# Reading a nanobody's interface with acyl carrier protein

The nanobody studied here covers a mostly helical surface of bacterial acyl carrier protein, where exposed hydrophobic side chains lie among acidic ones.

Target sequence: MADSHIEKRVREIIADQLGIADEDISPQSSFHHDLGADSLDLVELYMALEEEFEIDIPPEVTDELSTVADIIRYIERQPN

Starting nanobody: QVQLQESGGGLVAAGGSLRLSCAASGNDFRLYVFGWYRQAPGKERELVASIDYFLNADYADSVKGRFTISRDNAKNTVYLAMASLKPEDTAVYYCAAIDLRNRDYDVYDESSYDYWGQGTQVTVSS

Predicted complex (target, then binder):
Amino acid sequence: MADSHIEKRVREIIADQLGIADEDISPQSSFHHDLGADSLDLVELYMALEEEFEIDIPPEVTDELSTVADIIRYIERQPN
Amino acid sequence: QVQLQESGGGLVAAGGSLRLSCAASGNDFRLYVFGWYRQAPGKERELVASIDYFLNADYADSVKGRFTISRDNAKNTVYLAMASLKPEDTAVYYCAAIDLRNRDYDVYDESSYDYWGQGTQVTVSS
Repeated sequence: MADSHIEKRVREIIADQLGIADEDISPQSSFHHDLGADSLDLVELYMALEEEFEIDIPPEVTDELSTVADIIRYIERQPN
Repeated sequence: QVQLQESGGGLVAAGGSLRLSCAASGNDFRLYVFGWYRQAPGKERELVASIDYFLNADYADSVKGRFTISRDNAKNTVYLAMASLKPEDTAVYYCAAIDLRNRDYDVYDESSYDYWGQGTQVTVSS
């Protein structure tokens, strides 16, 4: 698994938005189940990610964004 | 703060279809849960349907299978598609919104809704 600037920045945003330690976040961590995010946490997280990476996260794709790895993969696949 | 304006009401024959729209203006559309309520003459106002940002929807038992709530976050608009309409569906329909930032909420609890539209009349003739 390759570390990337995107992965590091995503982890920083998750840690900040959810108030959890970086060492408690893994690529396989589920936002809802493992990290305890509720609906407000997720909406605010997606808004922060959209702003940081200048991307769009429409609600239609959010069912596919259950884990930290899912978020990273989504960001890496977005057109510039 | 959000302002809500319903449209699309009218007179329709039983068995017919109608689509209501709710235009929301203001900031932070994504941070609201939206609901459609209705009030028939002489009755209490009741939840018809609700939808959150993630498109999770809830429906009253009386409309399941006939009504569909949806939202278009790009247009800041919520819809209620109503099919197989019955005379019992005759009511004033209200769009309402819950601000997720301010409190815990229950979509079935009318007091959870911070913002309300003016209402649009739907009349289903037999």

Numbering runs sequentially along each chain, without an antibody numbering scheme. All structures and outcomes here come from computation, and none has been measured.

On the target, L40, L42, V43, Y46, M47 and P59 supply the hydrophobic surface, and D38, D41, E44, E50 and E60 the negative charge. Each mutant changes one nanobody residue and is compared with the parent sequence, the best design so far.

## R101E

R101, in CDR3, rests against the target's L40. Replacing it with glutamate is expected to help, and R101E enters the parent sequence.

The new contacts do not explain the gain. E101 sits near the target's E44, a like charge. Elsewhere, the nanobody's L55 picks up target E60, while its L31 and F54 lose contact with target V43.

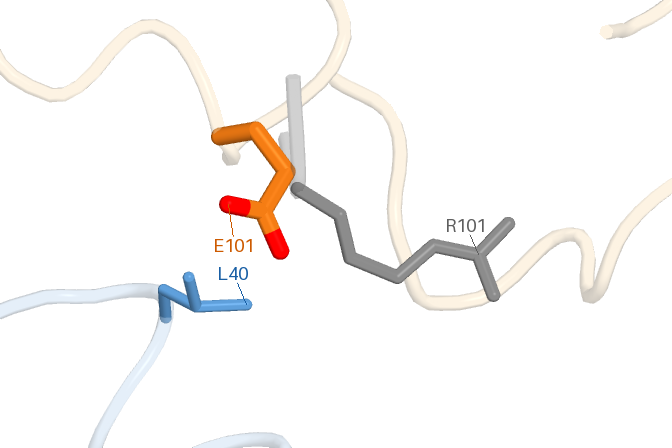
R101E beside target L40, with the old side chain gray, the new one orange and target residues blue. Here and below, any dashes link polar atoms that lie close in one sampled model; the discussion ignores those that don't recur across predictions.

## R103K

R103, also in CDR3, forms salt bridges with the target's D38 and D41 and leans on its L40. With lysine here, predicted binding is weaker.

K103 keeps only the bridge to D38. The charge is conserved, so the likely loss is arginine's reach and its broad guanidinium group, which can engage both carboxylates.

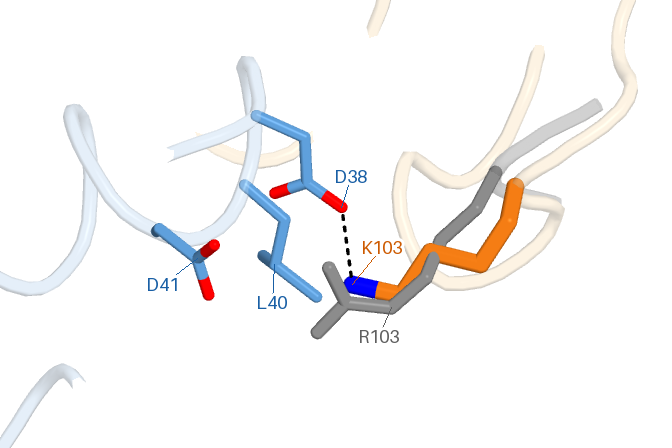
R103K with target D38, L40 and D41.

## R103T

Threonine now replaces the same arginine, the partner of target D38, L40 and D41. This mutant scores below the parent sequence.

It yields no reliable model of the complex. A short, neutral side chain presumably cannot stand in for either salt bridge.

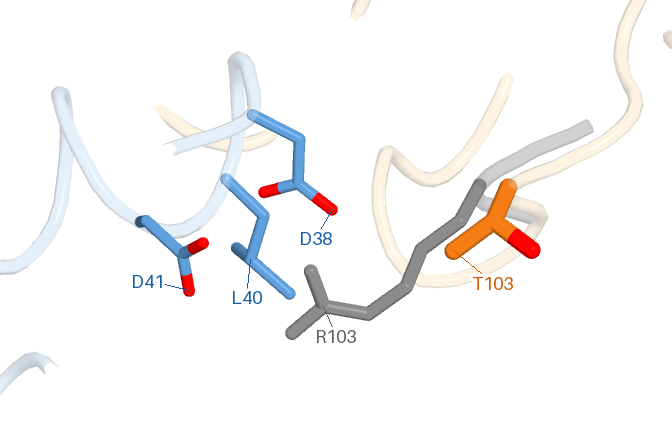
R103T with target D38, L40 and D41.

## Y53L

Y53, in CDR2, touches the target's V43 and P59 and hydrogen-bonds to the backbone of its I57. Leucine in its place is expected to hurt badly.

The nanobody's placement becomes uncertain. Leucine cannot make the hydrogen bond and its branched shape may fit poorly, but this mutant cannot separate the two effects.

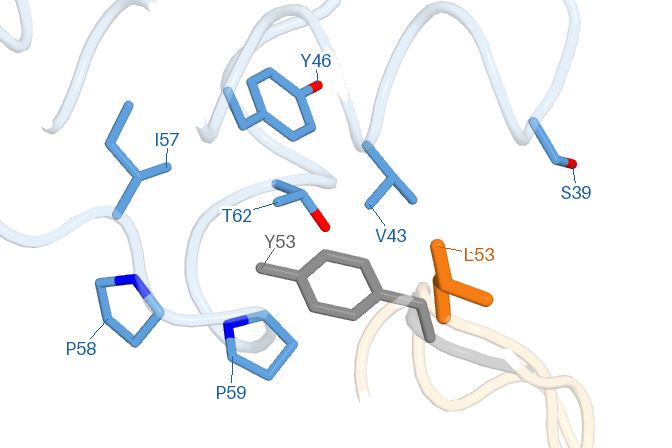
Y53L overlaid on the parent's pose, near target V43, Y46, I57 and P59.

## L100W

L100, in CDR3, lies against the target's L40. When it becomes tryptophan, predicted binding is much weaker.

No dependable pose emerges. The large indole ring is probably too bulky for the space leucine occupies.

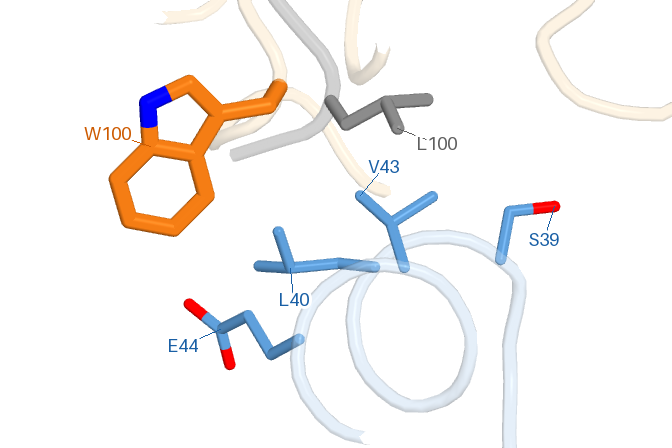
L100W overlaid on the parent's pose, near target S39, L40, V43 and E44.

## L100I

Isoleucine keeps the volume of the leucine that meets target L40 but moves the branch closer to the backbone. The mutant scores below its parent.

I100 touches both L40 and V43 on the target, and the nanobody's F54 regains V43. These extra contacts do not account for the decline. Together with the tryptophan result, it suggests that shape matters here as well as hydrophobicity.

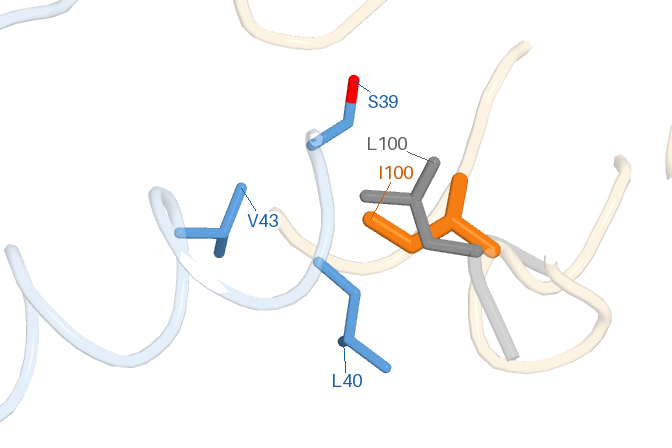
L100I with target S39, L40 and V43.

## Y53H

Histidine offers a smaller, polar ring in place of the tyrosine that contacts target V43, P59 and the I57 backbone. Predicted binding is far weaker.

As with leucine, the complex cannot be modelled with confidence. Keeping a ring is apparently not enough, perhaps because histidine brings polar atoms to a hydrophobic patch without tyrosine's reach to the backbone.

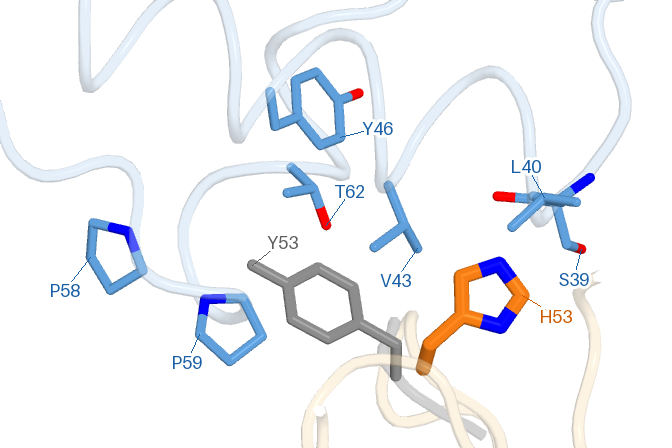
Y53H overlaid on the parent's pose, near target V43, Y46, P59 and T62.

## D99S

D99, in CDR3, has no persistent contact with the target. Changing it to serine is expected to help, and the parent sequence now carries D99S + R101E.

S99 makes no lasting contact either, but the nanobody's E101 is no longer close to target E44. The effect is probably indirect: the loop may settle differently, or shedding a negative charge may ease the approach to an acidic surface.

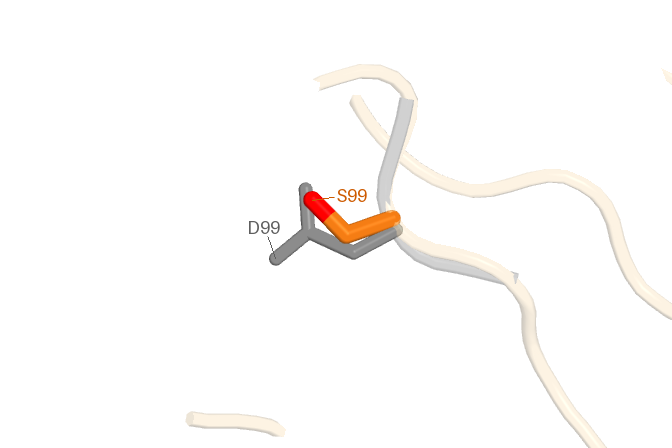
D99S, with no target residue near enough to be drawn.

## Y53A

Alanine removes the whole ring of Y53, which still meets target V43 and P59 and bonds to the I57 backbone. This mutant scores above the parent sequence, which becomes Y53A + D99S + R101E.

A53 only grazes V43 and P59, while the neighboring F54 recovers its contact with target V43. The hydrogen bond is therefore dispensable in this background. Alanine may leave F54 room to settle, whereas leucine and histidine may take up space without matching tyrosine's fit. Those two were tested before D99S, so the comparison is imperfect.

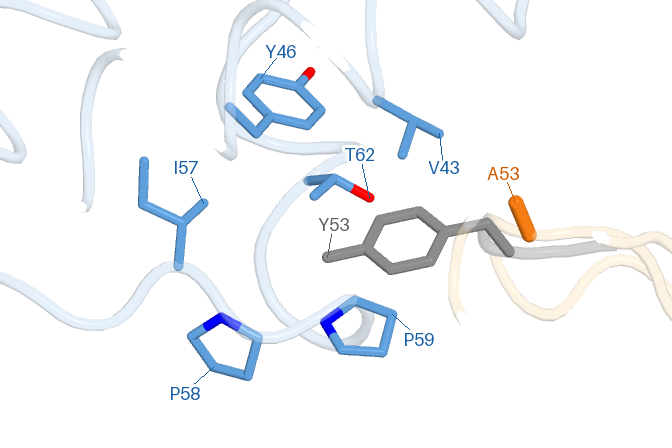
Y53A with target V43, Y46, I57 and P59.

## R30E

R30, in CDR1, lies along the target's M47 and forms a salt bridge with its E50. Reversing the charge is expected to hurt severely.

The mutant has no trustworthy pose, plausibly because attraction to E50 turns into repulsion. The same substitution was favorable at position 101, but that arginine had no salt bridge to lose.

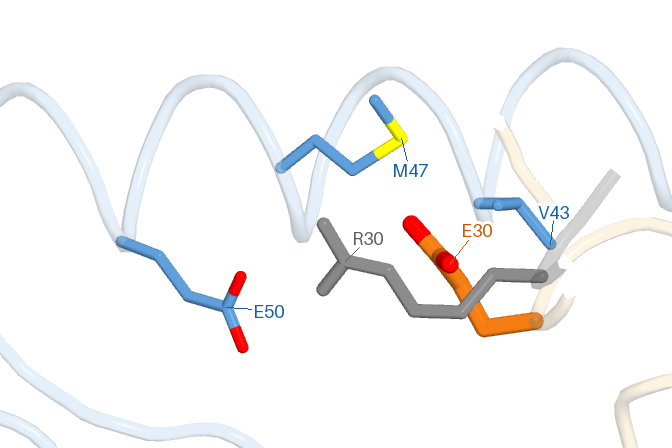
R30E overlaid on the parent's pose, near target V43, M47 and E50.

## R103T in the updated parent

In the current parent sequence, R103 still bridges target D38 and D41 and touches L40. With threonine substituted, the mutant scores far below that parent.

This time a pose is available, and T103 merely brushes D38. The changes adopted since the earlier test do not appear to compensate for the missing salt bridges.

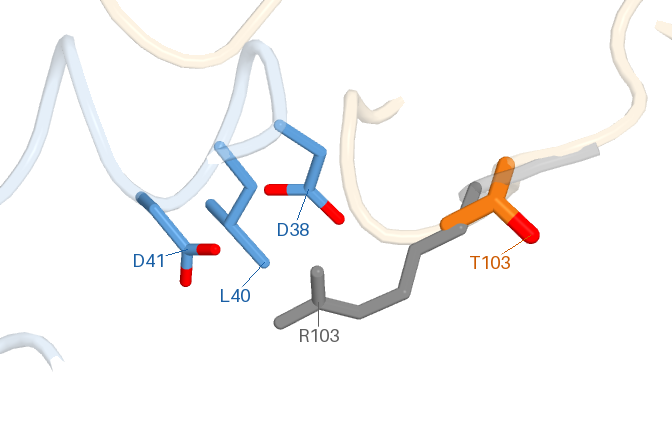
R103T in the updated parent, with target D38, L40 and D41.

## L31Y

L31, in CDR1, now sits against the target's V43. Tyrosine at this position makes predicted binding much weaker.

Y31 spreads across target L40, V43, E44 and M47, but the pose shifts, and the nanobody's L100 loses the contact with V43 that it has in this parent. The ring seems to gain its contacts at the expense of the existing fit.

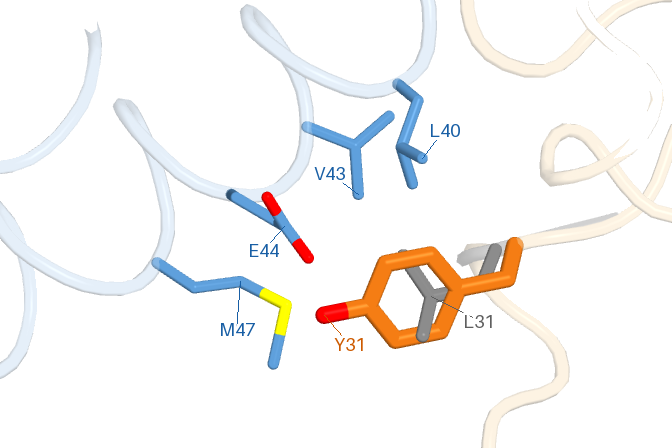
L31Y with target L40, V43, E44 and M47.

## L31F

Phenylalanine replaces the same leucine beside target V43, giving a ring without a hydroxyl. It too scores far below the parent sequence.

F31 reaches the same target residues as Y31, and L100 again loses V43. That points to the ring's bulk as the shared problem.

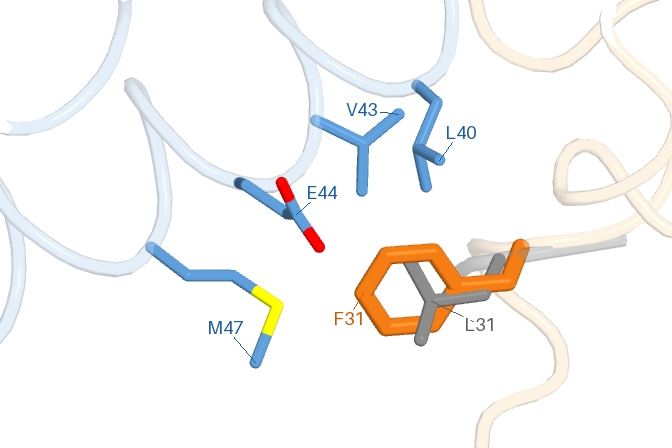
L31F with target L40, V43, E44 and M47.

## F54Y

F54, in CDR2, nestles among the target's S39, L42, V43 and Y46. Adding a hydroxyl to make tyrosine is expected to hurt greatly.

No pose is predicted with confidence. In this largely nonpolar site, the hydroxyl may clash or be buried without a hydrogen-bonding partner.

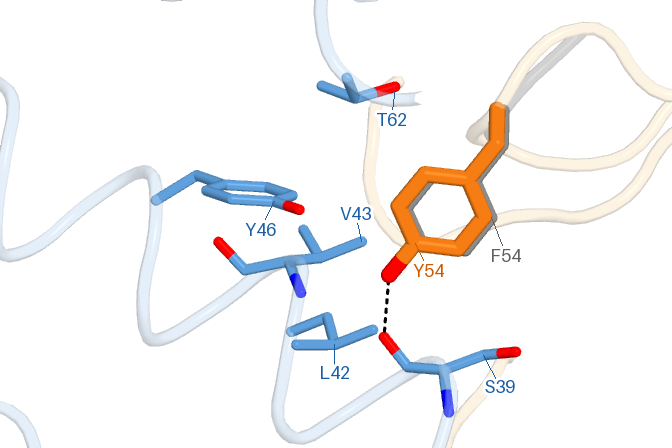
F54Y with target S39, L42, V43, Y46 and T62.

## L55W

L55, in CDR2, contacts the target's P59 and E60. With tryptophan there, predicted binding is far weaker.

W55 keeps P59 but loses E60, while the nanobody's R103 adds close packing against target D38. The ring may fit this edge poorly, though such modest contact differences hardly explain so large a drop.

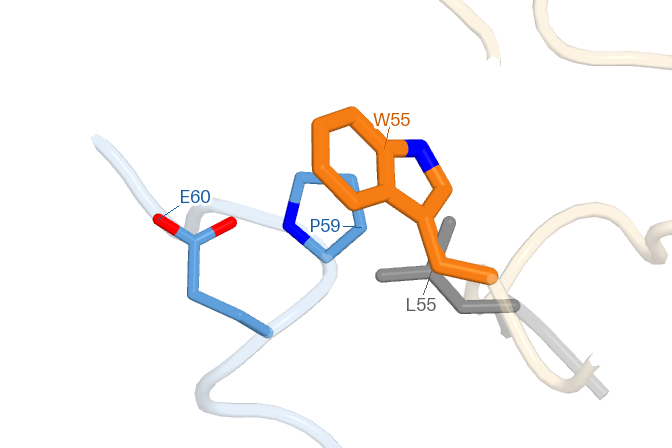
L55W with target P59 and E60.

## L31N

Asparagine is close in size to the leucine touching target V43, but it is polar. The mutant scores far below the parent sequence.

Its position on the target is unresolved. Taken with the two aromatic mutants, this suggests that position 31 needs both modest size and a nonpolar surface.

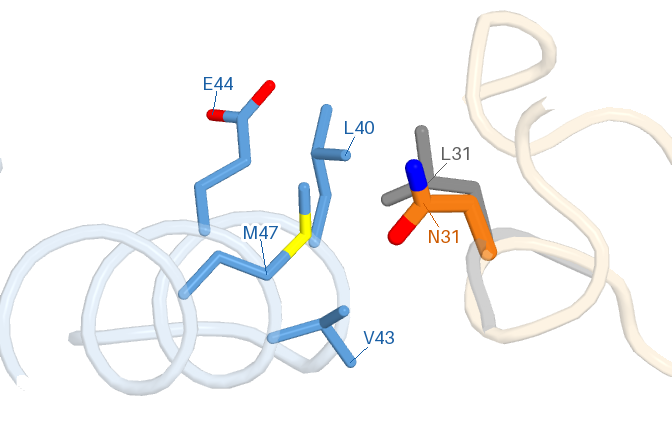
L31N overlaid on the parent's pose, near target L40, V43, E44 and M47.

## The resulting design

The best design is Y53A + D99S + R101E. It scores far above the starting nanobody, and its predicted interface is moderately confident.

Final nanobody: QVQLQESGGGLVAAGGSLRLSCAASGNDFRLYVFGWYRQAPGKERELVASIDAFLNADYADSVKGRFTISRDNAKNTVYLAMASLKPEDTAVYYCAAISLENRDYDVYDESSYDYWGQGTQVTVSS

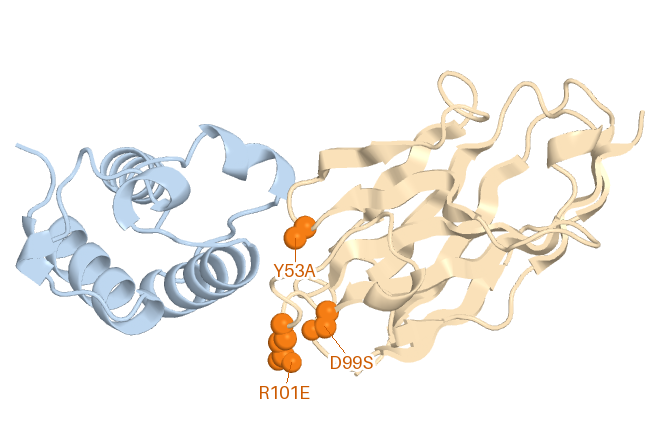
The final complex, with the target pale blue, the nanobody pale orange and the changed side chains as orange spheres.

## What this target wants from a binder

The predictions favor a closely fitted hydrophobic center. On the nanobody, that means phenylalanine at 54 against target S39, L42, V43 and Y46, and leucines at 31 (against V43), 55 (against P59 and E60) and 100 (against S39, L40 and V43).

At the edges, they favor arginines with acidic partners: nanobody R30 with target E50, and R103 with target D38 and D41. Positive charge is not preferred everywhere, since glutamate scores above arginine at 101. Alanine at 53 and serine at 99 are also favored, despite making little or no contact.

The changes to avoid, by these predictions, are aromatic rings in place of the interface leucines, isoleucine at 100, added polarity at 31 or 54, leucine or histidine at 53, and loss of either bridging arginine. A side chain that touches more of this target does not necessarily improve predicted binding.